# Designing a minibinder against the flagellar biosynthesis protein FlgN

The target, FlgN from Gammaproteobacteria: MSTLHPHSLHNMIAQDSAAIGELKSLLLRERELLEQRDHSELPAIIERKDQLLETLGLNAKQRASLLKAAGFKASPEQWEIFLGQNAATRDLLESWRTLMAEFAQCKSLNEINGKMIGRSKQTLGQLLNLLRGQVAAPQLYTSAGSTTSSASSHCIAEA

The 63-residue starting binder: MLREKILKILEKYLNPEKFKYNGSPEEEEEAKEVFELIKKVDDEKVLEKALKILEKEIEEDKQ

In silico complex, binder last:
Amino acid sequence: MSTLHPHSLHNMIAQDSAAIGELKSLLLRERELLEQRDHSELPAIIERKDQLLETLGLNAKQRASLLKAAGFKASPEQWEIFLGQNAATRDLLESWRTLMAEFAQCKSLNEINGKMIGRSKQTLGQLLNLLRGQVAAPQLYTSAGSTTSSASSHCIAEA
Amino acid sequence: MLREKILKILEKYLNPEKFKYNGSPEEEEEAKEVFELIKKVDDEKVLEKALKILEKEIEEDKQ
């Protein structure tokens, strides 16, 4: 019996299901921490996410190898056909489809979390562009009798 | 104070630790630099511009 026995496929899909479930929980917690500006737990979350992604990646490579060995192209659609053709693995189709739906949710959550960080990086760049130029430039303007004095008067009135 | 308001927003939304784990060492140092530059800026119009940039970050975070 090879490691490609139907029981091995059941174990792999169960492992992936557990990993994706935990990944989803971590992504939701990551979003909460980002929204709360609490960074203390993020290193542990990131480390665990990397471990889970490594597990999922290794299993994805194994599935691709199984498909190629069986004469299929390596794709999600071909994997479902492969599972459905064997009576010993046909019962895994529902579990696999549920797993893929949860993985799609993880992709959506990760995109949202990534956009939160990407916005922050963009905002950081805008602030640096503004501030680096002005720290050097305002002194030159002030020494030349610039509108800095008028701006100070304006700020007092607007406050 | 406008400066104090900006510093509180920076601490909450652009904390250097946010970039330590979700960015690069360069971005972490840049976040620290922004904090220090805000402390040194004398031109209140520049502080108002910085606040407007930061208000965009706050608004988008609520979405």

The site is mostly helical. Target Leu124, Leu127, Leu128, Leu130 and Leu131 form a hydrophobic strip, while Leu34, Leu42, Pro43, Ile46 and Ile117 offer another nonpolar patch. Around them lie polar and charged target residues, including Glu30, Arg37, His39, Arg119, Ser120, Lys121 and Arg132.

All structures and binding effects described here are computed; none is measured. Each trial makes replacements in the parent, the best binder so far.

## Trial 1: p.Glu27Gln/p.Glu60Asp

Carrying p.Glu27Gln/p.Glu60Asp, the binder is predicted to hold the target about as well as the parent does. In helix 3, Gln27 still lies against target Lys121 but lacks the charge for a salt bridge. In helix 4, the shorter Asp60 loses the bridge to target Arg119. Neither bridge seems essential, and the parent stays.

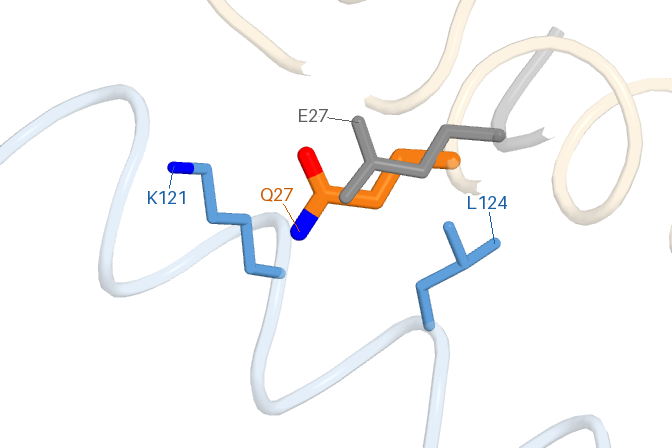
Close-up of p.Glu27Gln, with the old side chain gray, the new one orange, and target Lys121 and Leu124 blue. Here and below, any dashes link polar atoms that lie close in one sampled model; the discussion ignores those that don't recur across predictions.

## Trial 2: p.Glu33Arg/p.Asp61His

For p.Glu33Arg/p.Asp61His versus the parent, predicted binding is about even. Arg33 in helix 3 keeps the contact with target Leu128 but cannot pair with Arg132. In helix 4, His61 trades a bridge to target Arg37 for packing against Met116. These charge pairs also look dispensable. Neither replacement is kept.

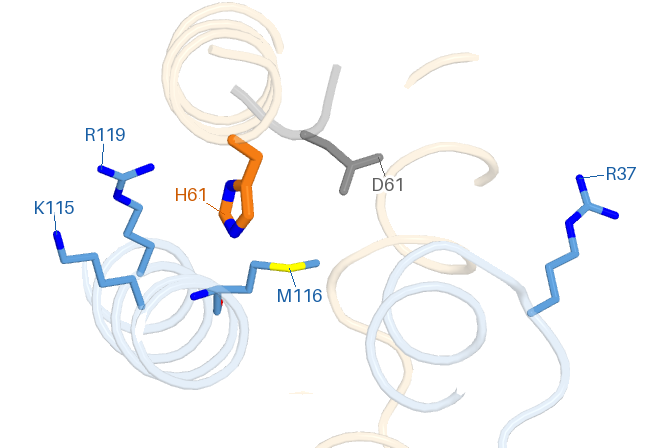
p.Asp61His beside target Arg37, Met116 and Arg119.

## Trial 3: p.Val34Leu/p.Val41Ile

With p.Val34Leu/p.Val41Ile, affinity is expected to stay put. Binder position 34, in helix 3, still meets target Leu124, Leu127 and Leu128 but loses Leu131. The binder's loop residue Ile41 now rests on target Leu131 and Val135. Extra bulk apparently just redistributes the packing, and the parent remains.

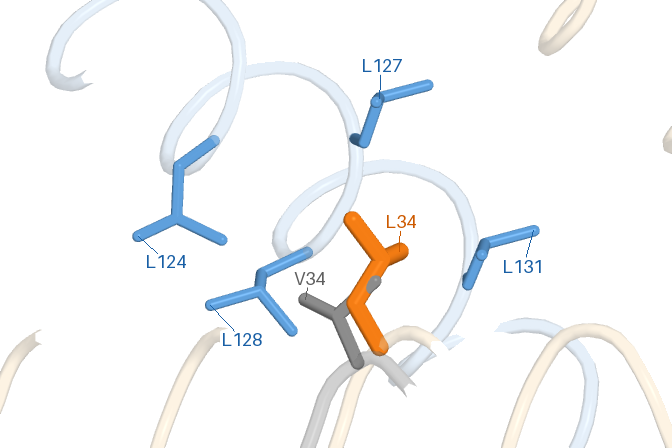
p.Val34Leu among target Leu124, Leu127, Leu128 and Leu131.

## Trial 4: p.Glu60Lys/p.Asp61Glu

Carrying p.Glu60Lys/p.Asp61Glu, the binder forms a modelled interaction that roughly matches the parent's. Its Lys60 exchanges the salt bridge to target Arg119 for a backbone hydrogen bond, while its Glu61, still acidic, preserves the bridge to target Arg37. The pair is set aside.

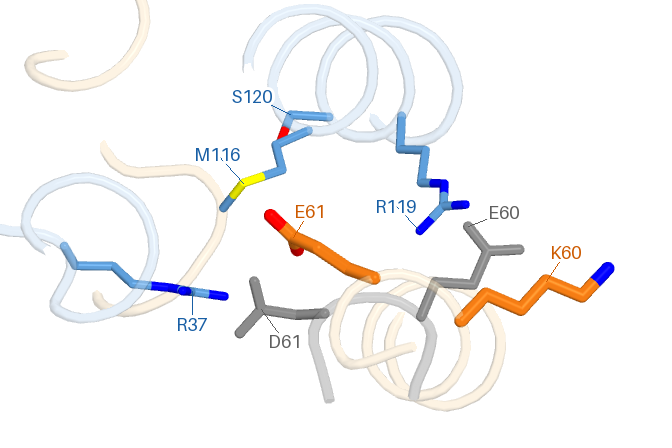
p.Glu60Lys/p.Asp61Glu near target Arg37 and Arg119.

## Trial 5: p.Glu30Lys/p.Asp61Asn

For p.Glu30Lys/p.Asp61Asn versus the parent, the predicted advantage goes to the variant. Lys30 in helix 3 keeps target Leu128 but leaves Leu124, and the binder's neutral Asn61 gives up the bridge to target Arg37.

That arginine now pairs with binder Glu11 and no longer sits near the like charge of binder Lys18. Binder Leu14 also gains target Leu124. Reduced repulsion may help, but neither replacement can be credited alone. Both enter the new parent.

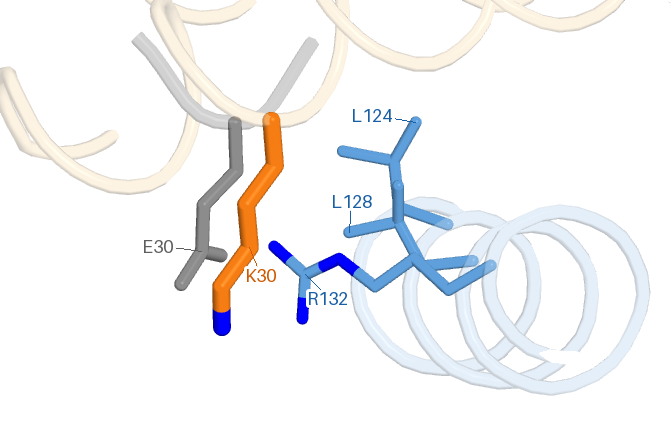
p.Glu30Lys with target Leu124, Leu128 and Arg132.

## Trial 6: p.Lys49Asn

With p.Lys49Asn, predicted affinity holds steady. Lysine and asparagine at this helix 4 position both lean on target Leu130, suggesting that the charge contributes little. The parent is retained.

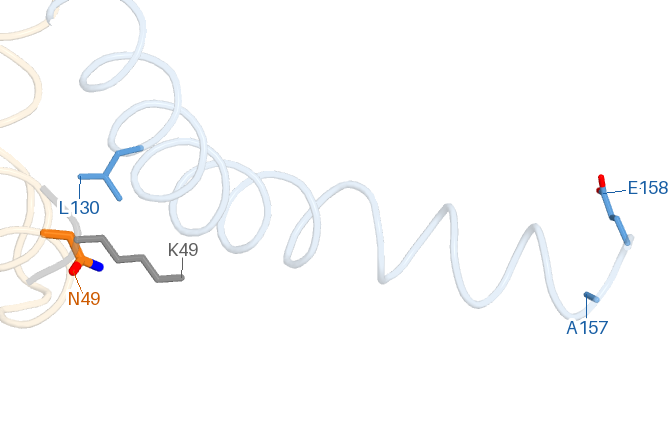
p.Lys49Asn beside target Leu130, Ala157 and Glu158.

## Trial 7: p.Asp43Val/p.Lys45Leu

Carrying p.Asp43Val/p.Lys45Leu, the binder is predicted to bind far more weakly than the parent. The parent's loop residue Asp43 only grazes target Gln134, and its Lys45, in helix 4, has no consistent partner. The variant cannot be placed reliably, so contacts do not explain the loss. Making likely exposed positions hydrophobic may disturb the binder itself. Both replacements are dropped.

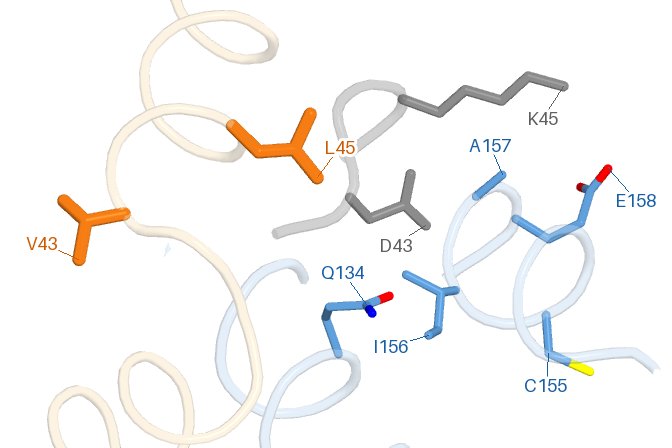
p.Asp43Val/p.Lys45Leu overlaid on the parent's pose, near target Gln134 and Cys155 to Glu158.

## Trial 8: p.Tyr21His/p.Asp43Tyr

For p.Tyr21His/p.Asp43Tyr versus the parent, predicted binding heavily favors the parent, which stays. Its Tyr21, in helix 2, covers target Pro43, while its Asp43 skims target Gln134. Aromatic rings pack well against proline, and the smaller, more polar histidine may do so poorly. With paired changes and no dependable model of the complex, that remains a guess.

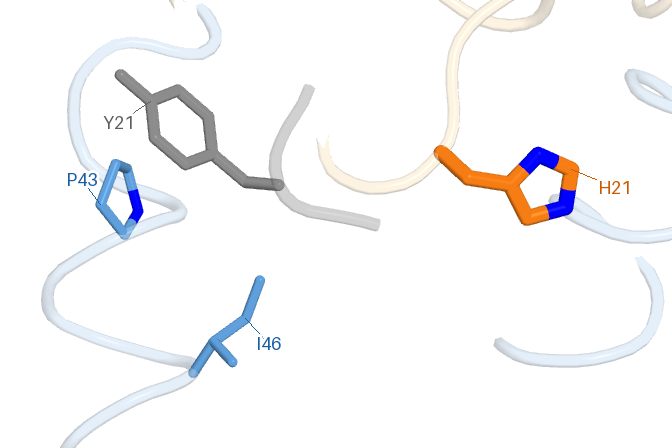
p.Tyr21His overlaid on the parent's pose, beside target Pro43 and Ile46.

## Trial 9: p.Lys18Phe

With p.Lys18Phe, affinity is expected to increase. Lys18 in helix 2 touches target Leu34, His39 and Ile117 and hydrogen-bonds to Ser120. Phenylalanine forgoes that bond and nestles against target Leu34, Arg37 and Ser120. Binder Tyr13 also gains a backbone hydrogen bond to target Arg37, which loses its bridge to binder Glu11.

An uncharged ring plausibly suits this partly nonpolar spot better than a positive charge near an arginine. The variant becomes the parent.

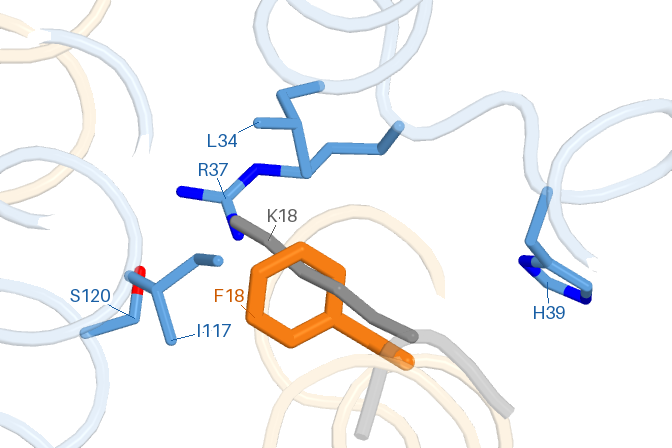
p.Lys18Phe among target Leu34, Arg37, His39, Ile117 and Ser120.

## Trial 10: p.Tyr21Phe/p.Ile53His

Carrying p.Tyr21Phe/p.Ile53His, the binder roughly equals the parent in computed affinity. Its Phe21 keeps target Pro43 and adds His39, so the tyrosine hydroxyl seems unnecessary. In helix 4, His53 maintains packing with target Gln126 and Leu127 and adds a hydrogen bond to the glutamine. The parent stands.

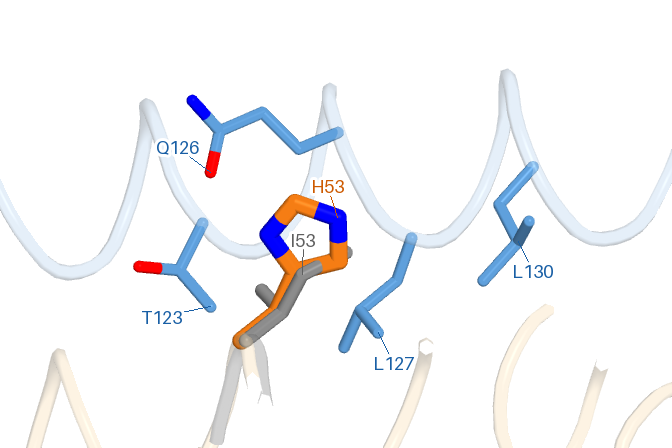
p.Ile53His near target Gln126 and Leu127, with the parent overlaid on the new pose.

## Trial 11: p.Glu60Arg

For p.Glu60Arg versus the parent, the prediction is a near tie. The salt bridge to target Arg119 gives way to contact between like charges, perhaps offset by a new hydrogen bond to target Thr123. The replacement is not kept.

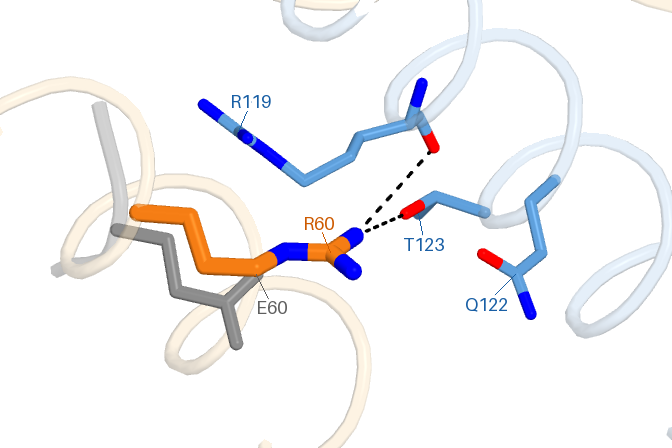
p.Glu60Arg beside target Arg119, Gln122 and Thr123.

## Trial 12: p.Asp43Tyr

With p.Asp43Tyr alone, modelled affinity hardly moves, and the parent stays. The tyrosine merely brushes target Gln134 and Gln139. This tolerance points to p.Tyr21His, or the combination, as the trouble in trial 8, although the parent has since changed.

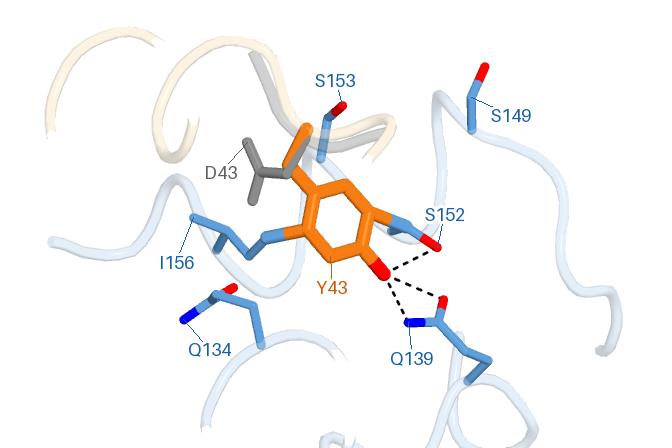
p.Asp43Tyr near target Gln134 and Gln139, with the parent overlaid on the new pose.

## Trial 13: p.Asn22Phe

Carrying p.Asn22Phe, the binder forms a predicted interaction about as strong as the parent's. Asn22 in helix 2 meets target Ile117, and the ring additionally reaches target Glu30, Leu34 and Leu42. Covering a carboxylate without offering it a hydrogen bond may cancel the benefit of wider packing. The parent is unchanged.

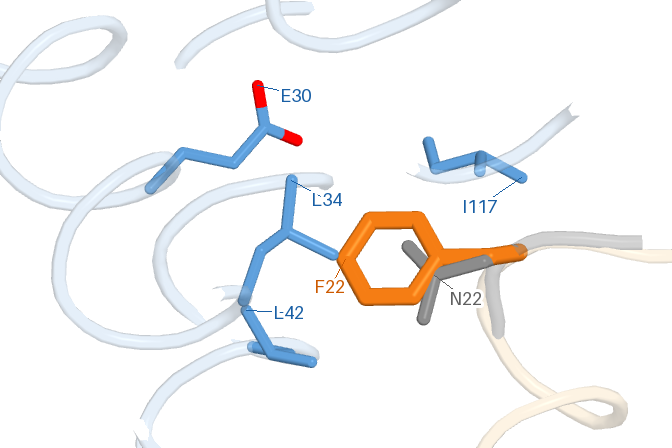
p.Asn22Phe among target Glu30, Leu34, Leu42 and Ile117.

## Trial 14: p.Glu17Ala

For p.Glu17Ala versus the parent, computed binding is roughly level. Trimming this helix 2 side chain removes a hydrogen bond and most of the contact with target His39, so that interaction seems to add little. The parent continues.

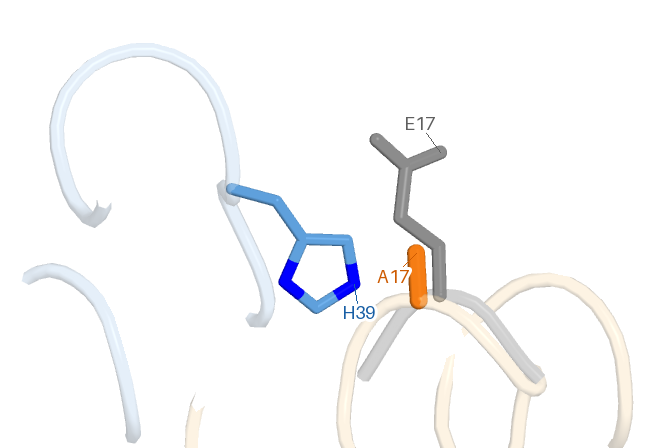
p.Glu17Ala beside target His39.

## Trial 15: p.Lys49Gly

With p.Lys49Gly, affinity is expected to remain much the same. Having no side chain, glycine nearly loses touch with target Leu130. Together with trial 6, this suggests that binder position 49 is peripheral. The lysine stays.

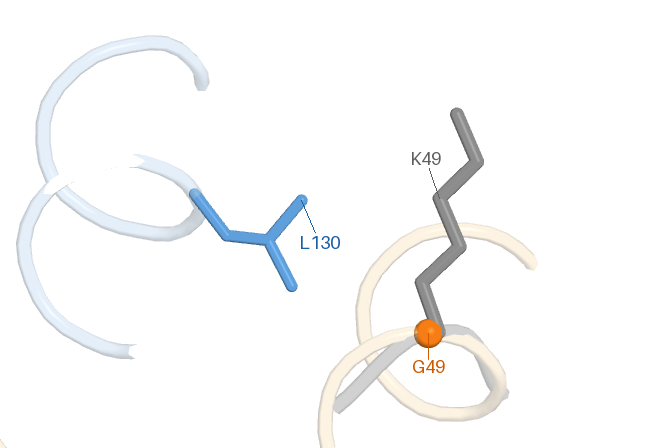
p.Lys49Gly beside target Leu130.

## Trial 16: p.Asn22Tyr/p.Lys30Ser

Carrying p.Asn22Tyr/p.Lys30Ser, the binder is predicted to bind more strongly than the parent. Its Tyr22 keeps target Ile117, adds Leu34, Leu42 and Ile46, hydrogen-bonds to target Glu30 and makes a backbone hydrogen bond with target Lys121. Binder Ser30 touches target Leu124 and Leu128, as lysine does in the current parent.

Comparison with phenylalanine in trial 13 suggests that the hydroxyl helps by satisfying the carboxylate, but the serine may also contribute. Both replacements are kept.

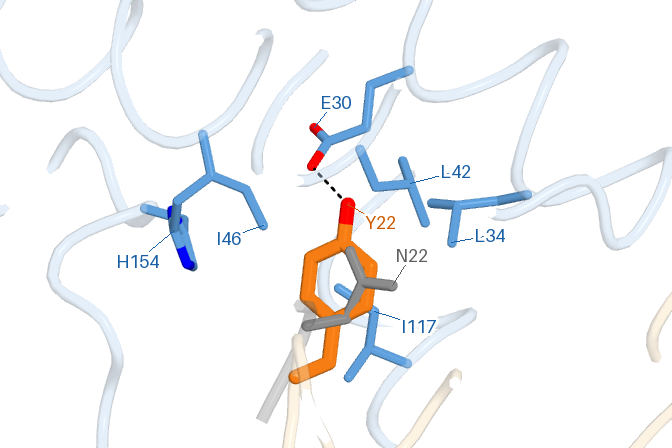
p.Asn22Tyr among target Glu30, Leu34, Leu42, Ile46 and Ile117.

## The final design

The best design overall comes from trial 16: MLREKILKILEKYLNPEFFKYYGSPEEEESAKEVFELIKKVDDEKVLEKALKILEKEIEENKQ

Relative to the start, it carries p.Lys18Phe/p.Asn22Tyr/p.Glu30Ser/p.Asp61Asn and is predicted to bind far better, with a confidently modelled interface.

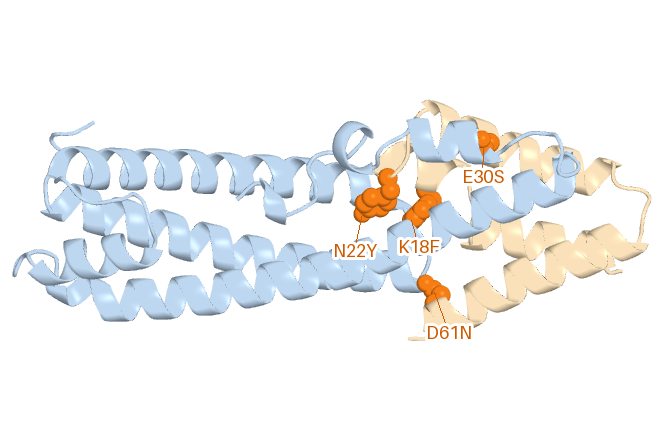
The final complex, with the target pale blue, the binder pale orange and side chains that differ from the start as orange spheres.

## What FlgN wants from a binder

The predictions favor aromatic side chains in binder helix 2. The clearest case is phenylalanine at position 18, against target Leu34 and Ser120. Position 21 accepts tyrosine or phenylalanine over target Pro43. Tyrosine at 22 appears to combine nonpolar packing with a bond to target Glu30, though its gain comes together with binder Ser30. Likewise, neutral Asn61 in the binder is supported only as part of a pair.

Binder Phe19, Val34, Leu37, Ile38, Val46, Ile53 and Leu54 cover the target's leucine strip. Nonpolar side chains seem suited there, although most of these positions go untested. The charges at binder positions 17, 27, 33, 49 and 60 look negotiable.

The predictions argue against lysine at binder position 18 and, more tentatively, against histidine at 21 or making 43 and 45 hydrophobic together.